# Fitting a minibinder to the ChsH2 OB-fold

The target is a bacterial ChsH2 C-terminal OB-fold domain-containing protein, possibly represented here by a single domain. Its binding site spans several strands and their surrounding loops, which are rich in proline and aromatic residues.

Target sequence: MENMANKVARIPNLVDWSTGEVRLMSAKCNSCGTYFFPREHYQHRPGCSREGVENVLLPHKGKLASYTIQYYPCPAPFKTEKKITPYGIGLVEFEDEKIQVAGIITDTDLKSLKMGMEMETTILEMFTNEEKQQVVTWAFKAVK

Starting 64-residue binder: GEEKREVEIEVGGKNYKITLKRKHAKILLKLYKQYKPFMDDEELIELFKSFVKSDEDSDIELLQ

In silico complex, binder last:
């Protein structure tokens, strides 16, 4: 568990670390049962009344559904002070919620990646802002 | 799979055709949907160009 004091999310309201485990902030429609991430991307099933949307945290862990290896430095949404190449980008599936989320794979030997492996949600430190806060975004790492 | 797929993505009023491996196309489309509301258009296009650059025999083409 990293020290989360003085950290701010690059994009607000997408990642939560208040309970000690890092989790993604999703929304669920209680009418059609569909989950959405980001919460702004409401994809209700056809015929849904669209009533009863609630905020929910996704589980801390999911399964690696797909990945790719990137060989060039990340542009803006993943831009970090510490340059990393190569790095992974994966789709992590939350099986009960039937949703996949894309994110950078960090703190993981890239040669160990295989589809179906267990992943946990973590944060990626990007840069320090002018207020001396560490700006972070979500990422995934292999469960050790 | 390893087969190629074409996807069309609208960014900043312009349409782009991106050709890449099917499994990488799924990742690209998810990135697009996730970040579209939070990134400016130039940043999003640079992300896709970087993604395509890492993928063998892939291409991104402005259609307009």
């Amino acid at each position: 568990m990293e020290n989360m004091a003085n950290k701010v999310a690059r994009i607000p309201n997408l990642v939560d670390w208040s309970t000690g485990e890092v989790r993604l902030m999703s929304a669920k429609c209680n009418s059609c049962g569909t989950y959405f991430f980001p919460r702004e991307h409401y994809q209700h099933r056809p015929g849904c009344s669209r009533e009863g949307v609630e905020n929910v945290l996704l589980p801390h862990k999911g399964k690696l559904a797909s990945y790719t290896i990137q060989y060039y430095p990340c542009p803006a949404p993943f831009k970090t002070e510490k340059k990393i190449t190569p790095y992974g980008i994966g789709l992590v599936e939350f099986e009960d919620e039937k949703i996949q989320v894309a994110g950078i794979i960090t703190d993981t030997d890239l040669k160990s990646l295989k589809m179906g492996m267990e992943m946990e949600t973590t944060i990626l430190e990007m840069f320090t802002n002018e207020e001396k806060q560490q700006v972070v975004t979500w990422a995934f790492k292999a469960v050790k | 799979g390893e087969e190629k797929r074409e996807v069309e993505i609208e960014v900043g009023g312009k349409n782009y055709k991106i050709t890449l491996k099917r499994k990488h196309a799924k990742i690209l489309l998810k990135l697009y949907k996730q970040y579209k509301p939070f990134m400016d258009d130039e940043e999003l296009i640079e992300l896709f160009k970087s993604f395509v650059k890492s993928d063998e025999d892939s291409d991104i083409e402005l259609l307009q």

The binder meets this site with helix 1, helix 2 and the loop between them. All structures and binding effects described here are computed predictions, with no measurements behind them.

Each step tests substitutions on the working design, the best so far, and they carry forward only if predicted binding improves. Residues belong to the binder unless identified as the target's.

## The helices and the target's strands

What happens to binding with Lys33Thr+Met39Tyr+Phe51Asn?

It is predicted to fall sharply. Phe51 rests against target Thr68, Gln70 and Ile89, a patch that the smaller, polar asparagine hardly reaches. Thr33 stays beside target His41, but the backbone hydrogen bond there disappears. These losses may outweigh the new hydrogen bond from Tyr39 to the backbone of target Pro77.

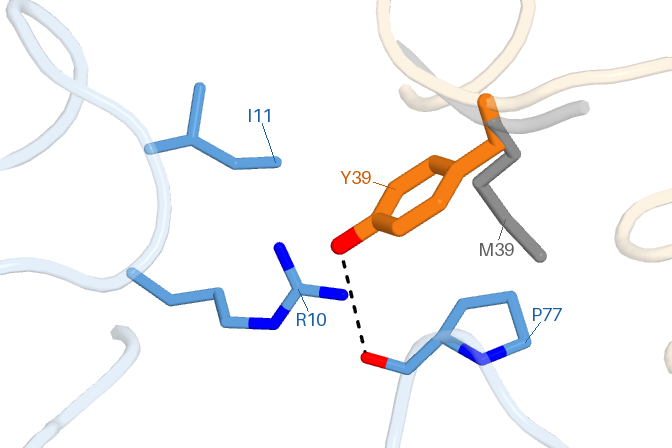
Met39Tyr, with the old side chain gray, the new one orange, and target Arg10, Ile11 and Pro77 blue. Throughout, dashed lines are the polar contacts of just the one model drawn; the description keeps to bonds found in a majority of the models.

Would dropping Leu31Phe+Leu47Ala+Lys53Gly mean missing a better binder?

No, predicted binding is much weaker. Leu31 nestles among target Phe78, Ile89 and Ala102, whereas phenylalanine keeps only Phe78, suggesting that shape matters as well as hydrophobicity. Gly53 gives up target Tyr72, and position 47 remains marginal.

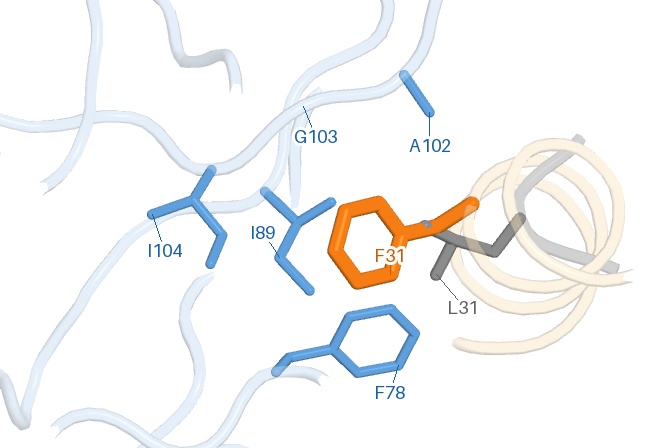
Leu31Phe near target Phe78, Ile89 and Ala102.

Does Ile27Leu+Glu43Lys make the binder less effective?

Yes, it is predicted to bind less well. Moving the side-chain branch at position 27 trades target Ser66 for Ile89, and nearby His24 loses its hydrogen bond to target Thr68. Lys43 still touches target Ala76, though its reversed charge could also matter.

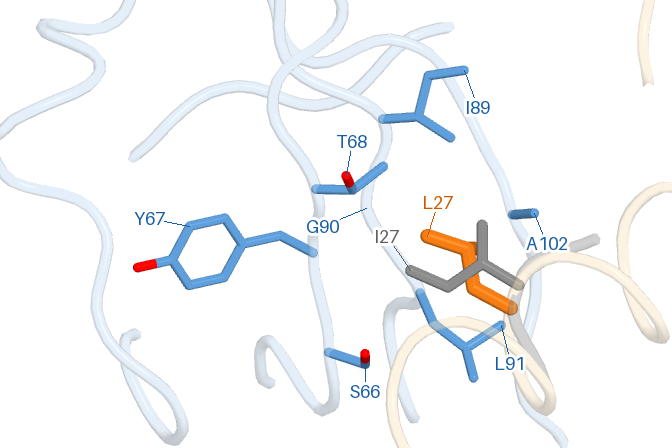
Ile27Leu among target Ser66, Thr68, Ile89 and Leu91.

How does binding respond to Ile27Leu+Lys33Glu+Ser54Trp?

It is expected to decline. Leu27 again shifts toward target Ile89, and position 33 loses its backbone hydrogen bond to target His41. Trp54 leans on target Tyr72 but forfeits serine's hydrogen bonds to target Gln70 and the Tyr71 backbone, plausibly a poor exchange.

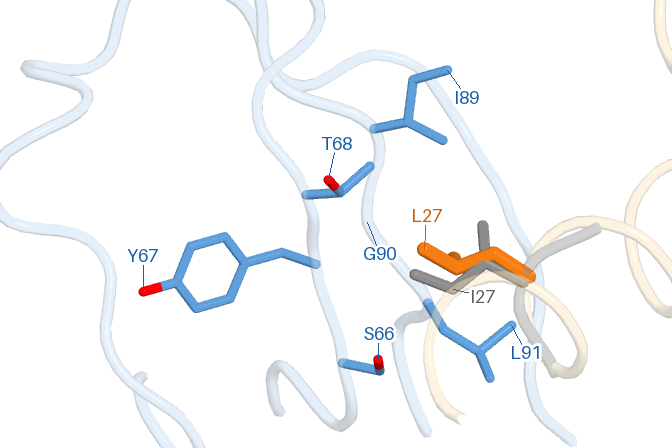
Ile27Leu beside target Tyr67, Thr68, Ile89 and Gly90.

## Helix 1 and the connecting loop

Would skipping His24Asn+Phe38Tyr pass over a better binder?

Yes, predicted binding improves, and both substitutions enter the working design. Tyr38 stays against target Ile11 and Leu14 while its added hydroxyl allows a hydrogen bond to target Glu40. Asn24 preserves the bond to target Thr68, and Lys23 now bonds to the backbone of target Tyr67. Either substitution could be responsible.

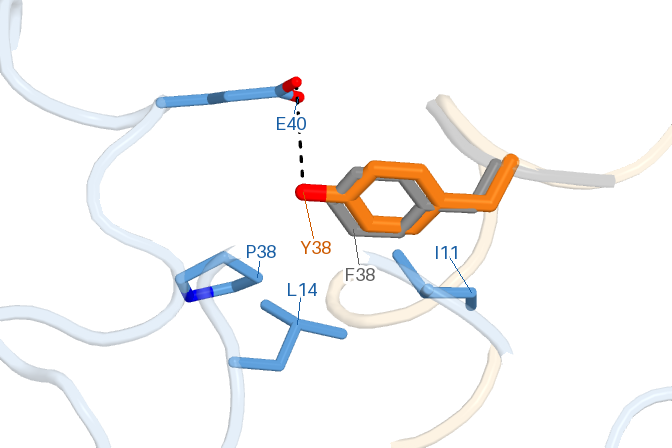
Phe38Tyr with target Ile11, Leu14, Pro38 and Glu40.

Does Ile27Gln+Tyr38Ile+Glu46Trp weaken binding?

Yes, the predicted loss is large, and the binder shifts on the target. Gln27 exchanges broad strand packing for a hydrogen bond to target Gln100, while Ile38 loses target Ile11 and Glu40. Trp46 gains extensive contact, including target Phe78, Tyr87 and Ile89, apparently without compensating.

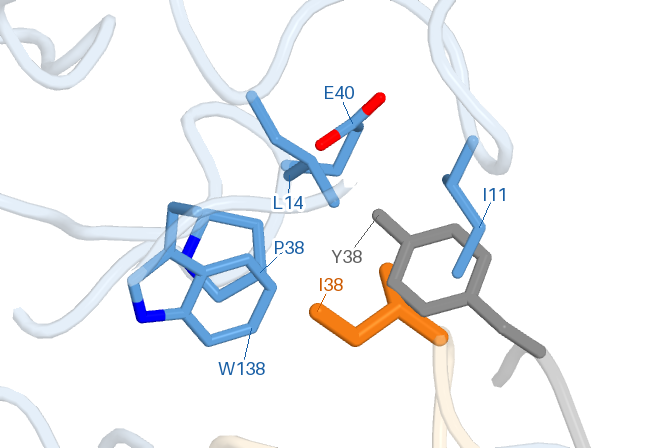
Tyr38Ile near target Ile11, Leu14, Glu40 and Trp138.

What does Lys26Tyr+Ile27Trp+Glu43Trp do to binding?

Computed binding drops steeply. Tyr26 only grazes target Leu91, and Trp43 adds target Pro77. Trp27 retains isoleucine's partners, yet Asn24 and Lys30 lose their hydrogen bonds to the target. The added bulk may keep helix 1 from seating closely.

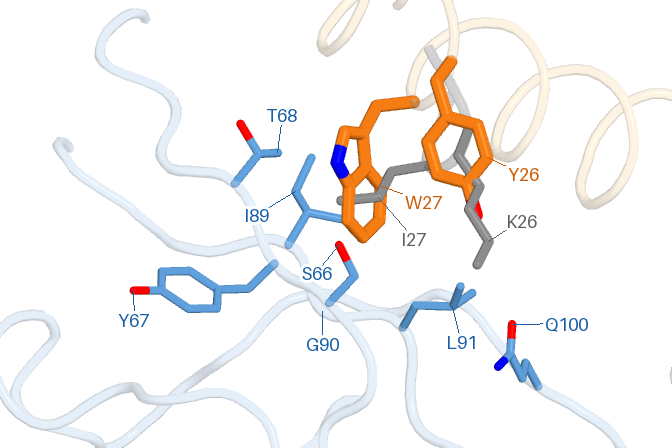
Lys26Tyr+Ile27Trp facing target Thr68, Leu91 and Gln100.

Would leaving out Tyr35Met+Met39Gln+Leu47Met cost us a better binder?

No, predicted binding is about the same, so the working design stands. Met35 keeps target Phe78 and Trp138 but releases Ile11 and Pro77. Gln39 loses target Ala76, and Met47 only brushes target Pro75. Added contact between Gln34 and target Phe37 and Pro38 may offset this.

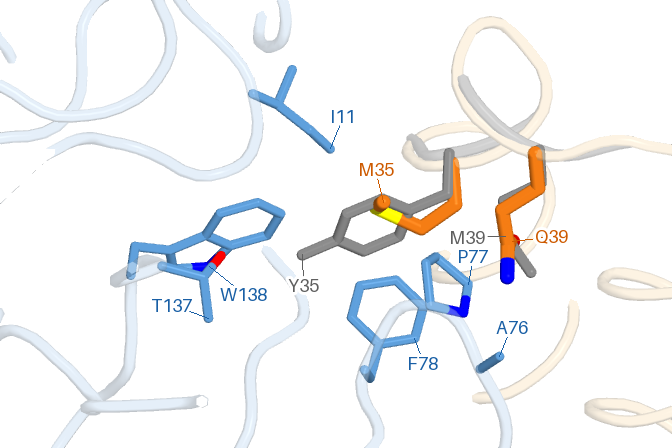
Tyr35Met+Met39Gln around target Ile11, Pro77, Phe78 and Trp138.

Is the binder less effective with Tyr35Ile+Leu47Tyr?

Yes, modelled binding weakens. Ile35 retains target Phe78 and Trp138, and Tyr47 retains target Pro75, but neither reaches target Pro77 any longer. Since Met35 has the same partners in a variant with no overall penalty, the contacts do not clearly explain this decline.

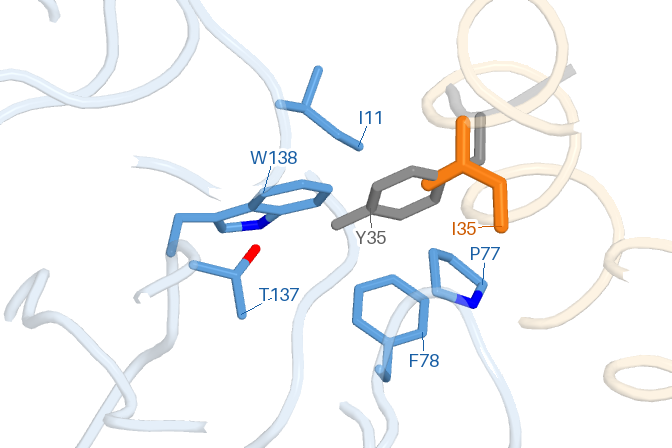
Tyr35Ile beside target Ile11, Pro77, Phe78 and Trp138.

Where does binding go with Lys30Ile+Met39Tyr+Ser50Thr?

It is predicted to rise, and all three substitutions carry forward. Ile30 offers a nonpolar surface to target Leu91 but loses the hydrogen bond to the backbone of target Gln100, a residue Lys26 now bonds to. Tyr39 extends to target Arg10 while holding Ala76 and Pro77, and Thr50 stays on target Pro75. Their individual contributions cannot be separated.

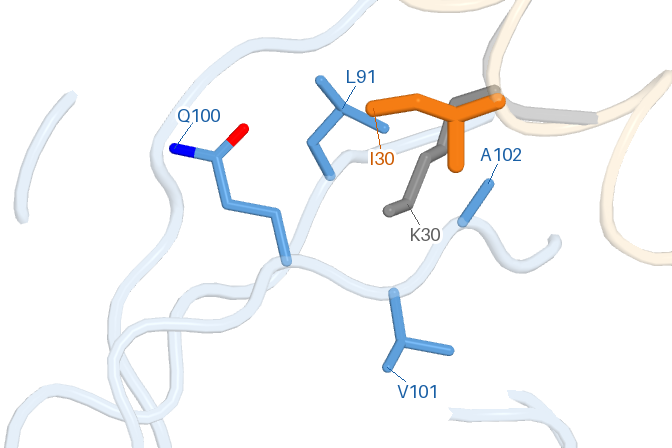
Lys30Ile near target Leu91, Gln100 and Ala102.

Would discarding Asn24Tyr+Tyr38Lys+Lys53His sacrifice an improvement?

No, binding is expected to be far weaker. Lys38 forms a salt bridge with target Glu40 but abandons target Leu14 and Pro38. Tyr24 loses the hydrogen bond to target Thr68, while His53 keeps target Tyr72. The new charge pair seems insufficient to cover these losses.

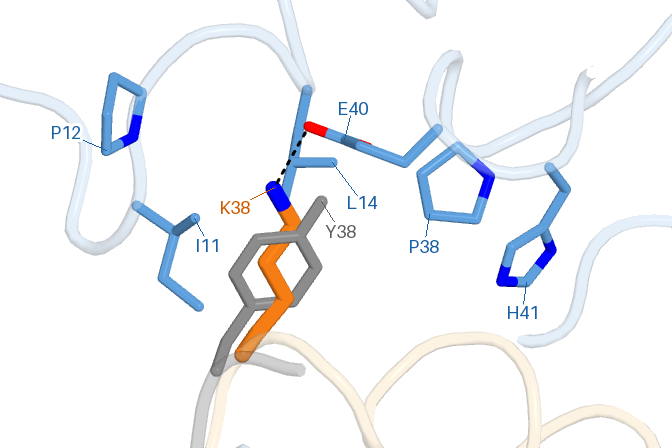
Tyr38Lys with target Ile11, Leu14, Pro38 and Glu40.

## The helices and the target's aromatic loops

Does Gln34Ser+Phe51Trp+Lys53Asn impair binding?

Yes, severely, according to the prediction. Gln34 lies against target Phe37 and Pro38 and hydrogen-bonds to the backbone of target Ala102; serine appears too short for either role. Tyr35 takes over that bond but leaves target Ile11. Trp51 and Asn53 keep their predecessors' partners, which does not prove them harmless.

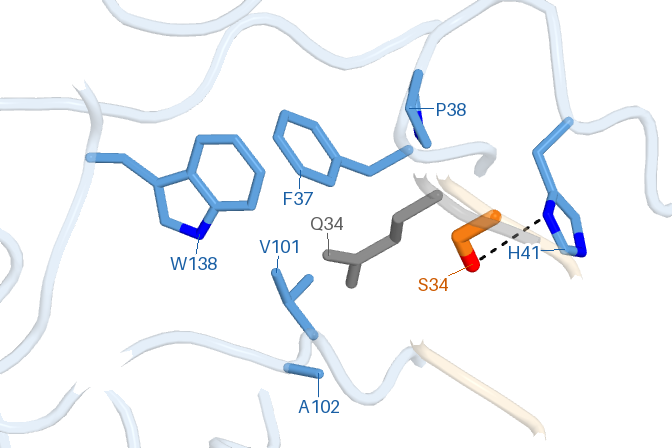
Gln34Ser among target Phe37, Pro38, His41 and Ala102.

What becomes of binding with Tyr35Ile+Tyr39Leu+Leu47Trp?

It is predicted to stay roughly level, leaving the working design unchanged. Ile35 holds only target Pro77, and Leu39 loses target Arg10. Trp47 spreads across target Cys74, Pro75, Phe78 and Ile89 and bonds to the Ala76 backbone, perhaps balancing those losses.

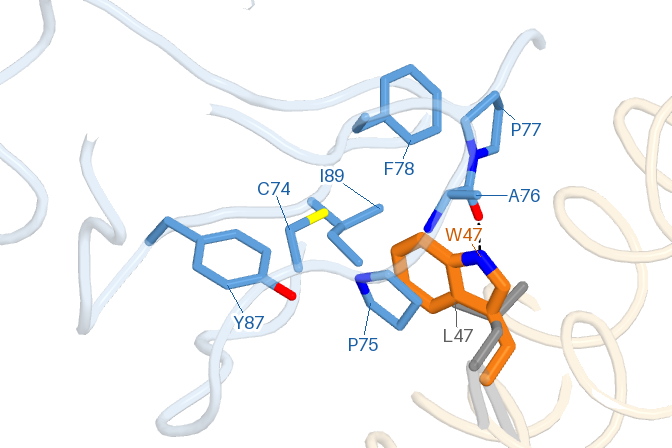
Leu47Trp near target Cys74, Pro75, Ala76, Phe78 and Ile89.

Would omitting Gln34Glu+Glu43Asp+Phe51Trp overlook a better binder?

No, computed binding declines. Glu34 adds target Val101 and Trp138, Trp51 bonds to target Tyr87, and Asp43 keeps target Ala76. However, Leu31, Tyr35 and Tyr39 each lose some packing. Placing a carboxylate in the largely nonpolar surroundings of position 34 may also be costly.

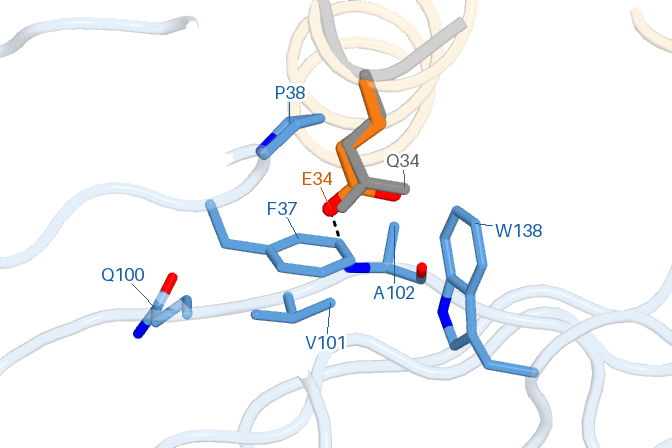
Gln34Glu beside target Phe37, Val101, Ala102 and Trp138.

Does Lys33Thr+Glu43Val+Ser54Phe reduce binding?

Yes, a reduction is predicted. Thr33 settles against target His41, and Val43 retains target Ala76. Phe54 contacts target Tyr71 and Tyr72, but its ring cannot make serine's hydrogen bonds. As with Trp54, aromatic packing seems an inadequate replacement.

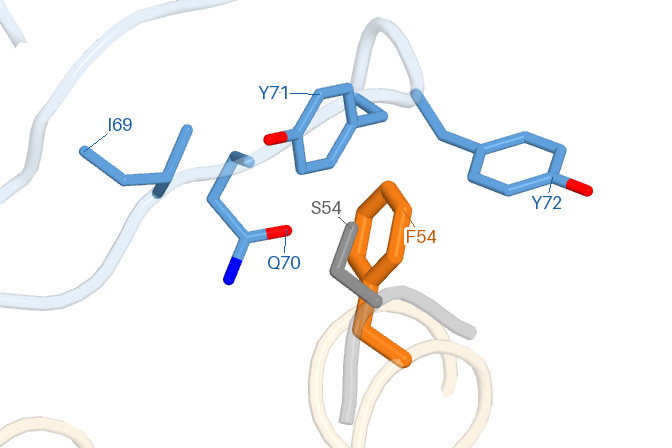
Ser54Phe facing target Gln70, Tyr71 and Tyr72.

## Along the target strand from Ser66 to Gln70

How does binding fare with Ile27Gln+Pro37Ala+Tyr39Trp?

It is predicted to weaken greatly. Gln27 hydrogen-bonds to target Ser66, Thr68 and the Ile89 backbone, but Asn24 and Lys26 lose their own bonds. A buried amide must shed water, so its new bonds may bring little net benefit. Ala37 also loses target His41, and Trp39 trades target Arg10 and Ala76 for Ile11.

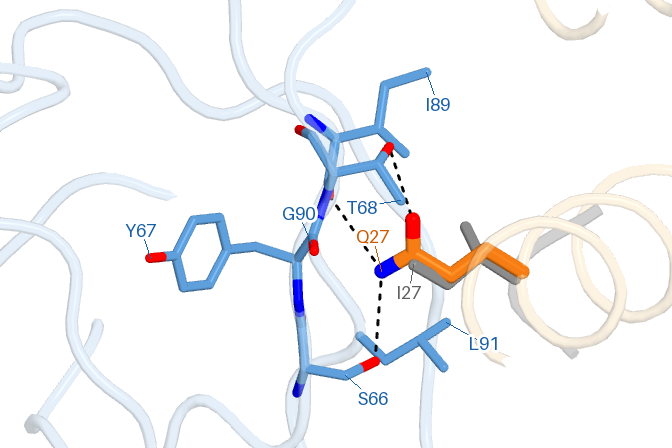
Ile27Gln among target Ser66, Thr68, Ile89 and Leu91.

Would setting aside Lys23Arg+Phe51Trp forfeit a better binder?

No, modelled binding is far poorer. Arg23 keeps the bond to the backbone of target Tyr67, and Trp51 keeps target Thr68, Gln70 and Ile89. Lys26 loses its bond to target Gln100, but the contacts hardly explain so large a drop.

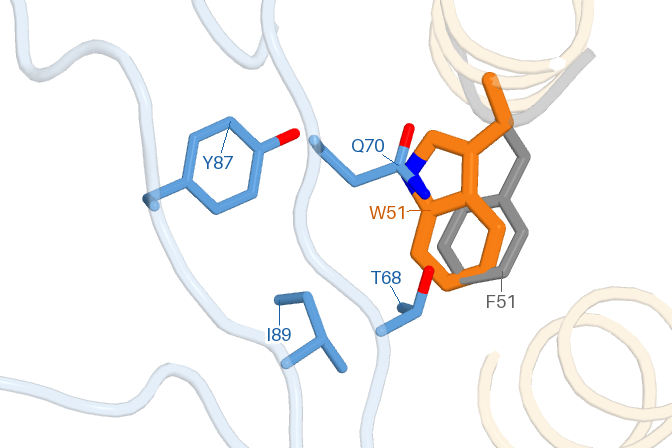
Phe51Trp with target Thr68, Gln70, Tyr87 and Ile89.

Does Ile9Leu+Lys23Arg+Ser54Asn leave the binder less effective?

No, it is predicted to bind better and becomes the working design. Asn54 preserves the hydrogen bonds to target Gln70 and the Tyr71 backbone while adding contact with target Tyr72. That may explain the gain, although Arg23, still bonded to target Tyr67, or Leu9, which makes no lasting target contact, could contribute.

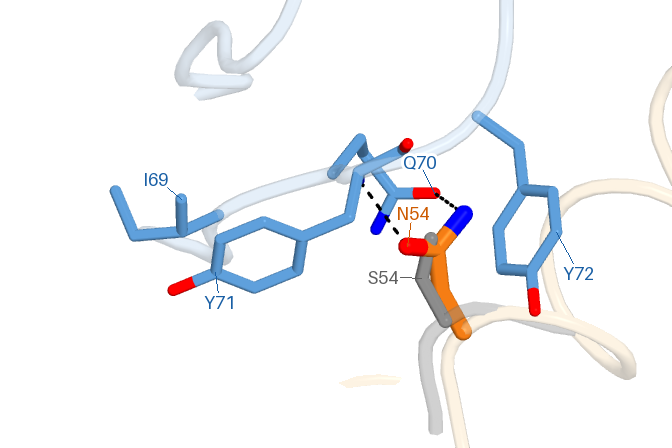
Ser54Asn beside target Gln70, Tyr71 and Tyr72.

What happens to binding with Leu29Lys+Lys33Asp+Phe51Trp?

It is expected to fall. Lys29 makes no lasting target contact, and Asp33 only skims target His41. Trp51 adds target Gln70, while Leu31 loses target Ile89 and Tyr39 loses target Arg10. Every variant containing Trp51 does worse, suggesting that the larger ring fits poorly, although it is never tested alone.

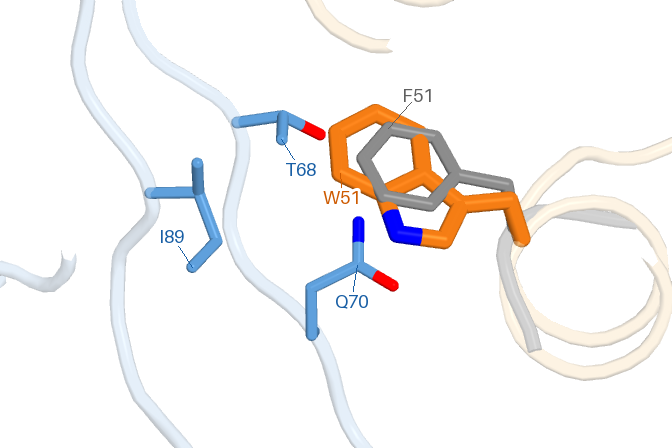
Phe51Trp near target Thr68, Gln70 and Ile89.

## The whole interface

The best design carries Ile9Leu+Lys23Arg+His24Asn+Lys30Ile+Phe38Tyr+Met39Tyr+Ser50Thr+Ser54Asn. It is predicted to bind far better than the starting design, and its interface is modelled with confidence.

Final sequence: GEEKREVELEVGGKNYKITLKRRNAKILLILYKQYKPYYDDEELIELFKTFVKNDEDSDIELLQ

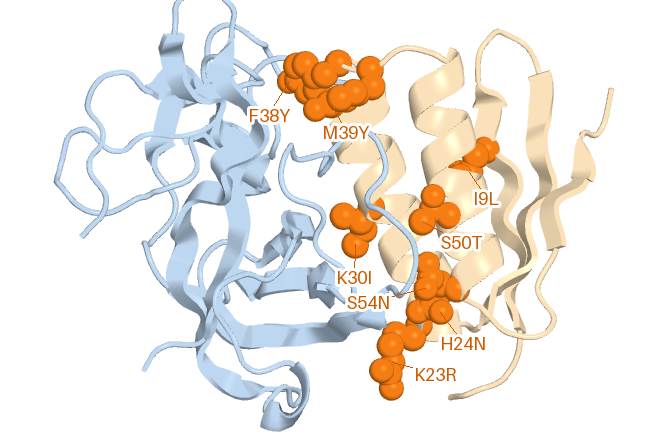
The final complex, with the target pale blue, the binder pale orange, and side chains that differ from the start as orange spheres.

Because substitutions always come in groups, preferences at single positions are inferences. The predictions favor a closely fitted hydrophobic center: Ile27 and Ile30 on target Leu91, Leu31 among target Phe78, Ile89 and Ala102, and Phe51 on target Thr68 and Ile89. Tyrosines at 35, 38 and 39 cover the target loops around Ile11 and Pro77, although 35 and 39 tolerate alternatives in some combinations.

Around this center, they favor polar side chains of suitable reach. Arg23 bonds to the backbone of target Tyr67, Asn24 to target Thr68, Lys26 to target Gln100, Gln34 to the backbone of target Ala102, and Asn54 to target Gln70 and the Tyr71 backbone.

The predictions disfavor leucine, glutamine or tryptophan at 27, phenylalanine at 31, serine or glutamate at 34, isoleucine or lysine at 38, asparagine or tryptophan at 51, and large aromatics at 54. Overall, they favor modest changes at the rim that preserve the central packing and most of the surrounding hydrogen bonds.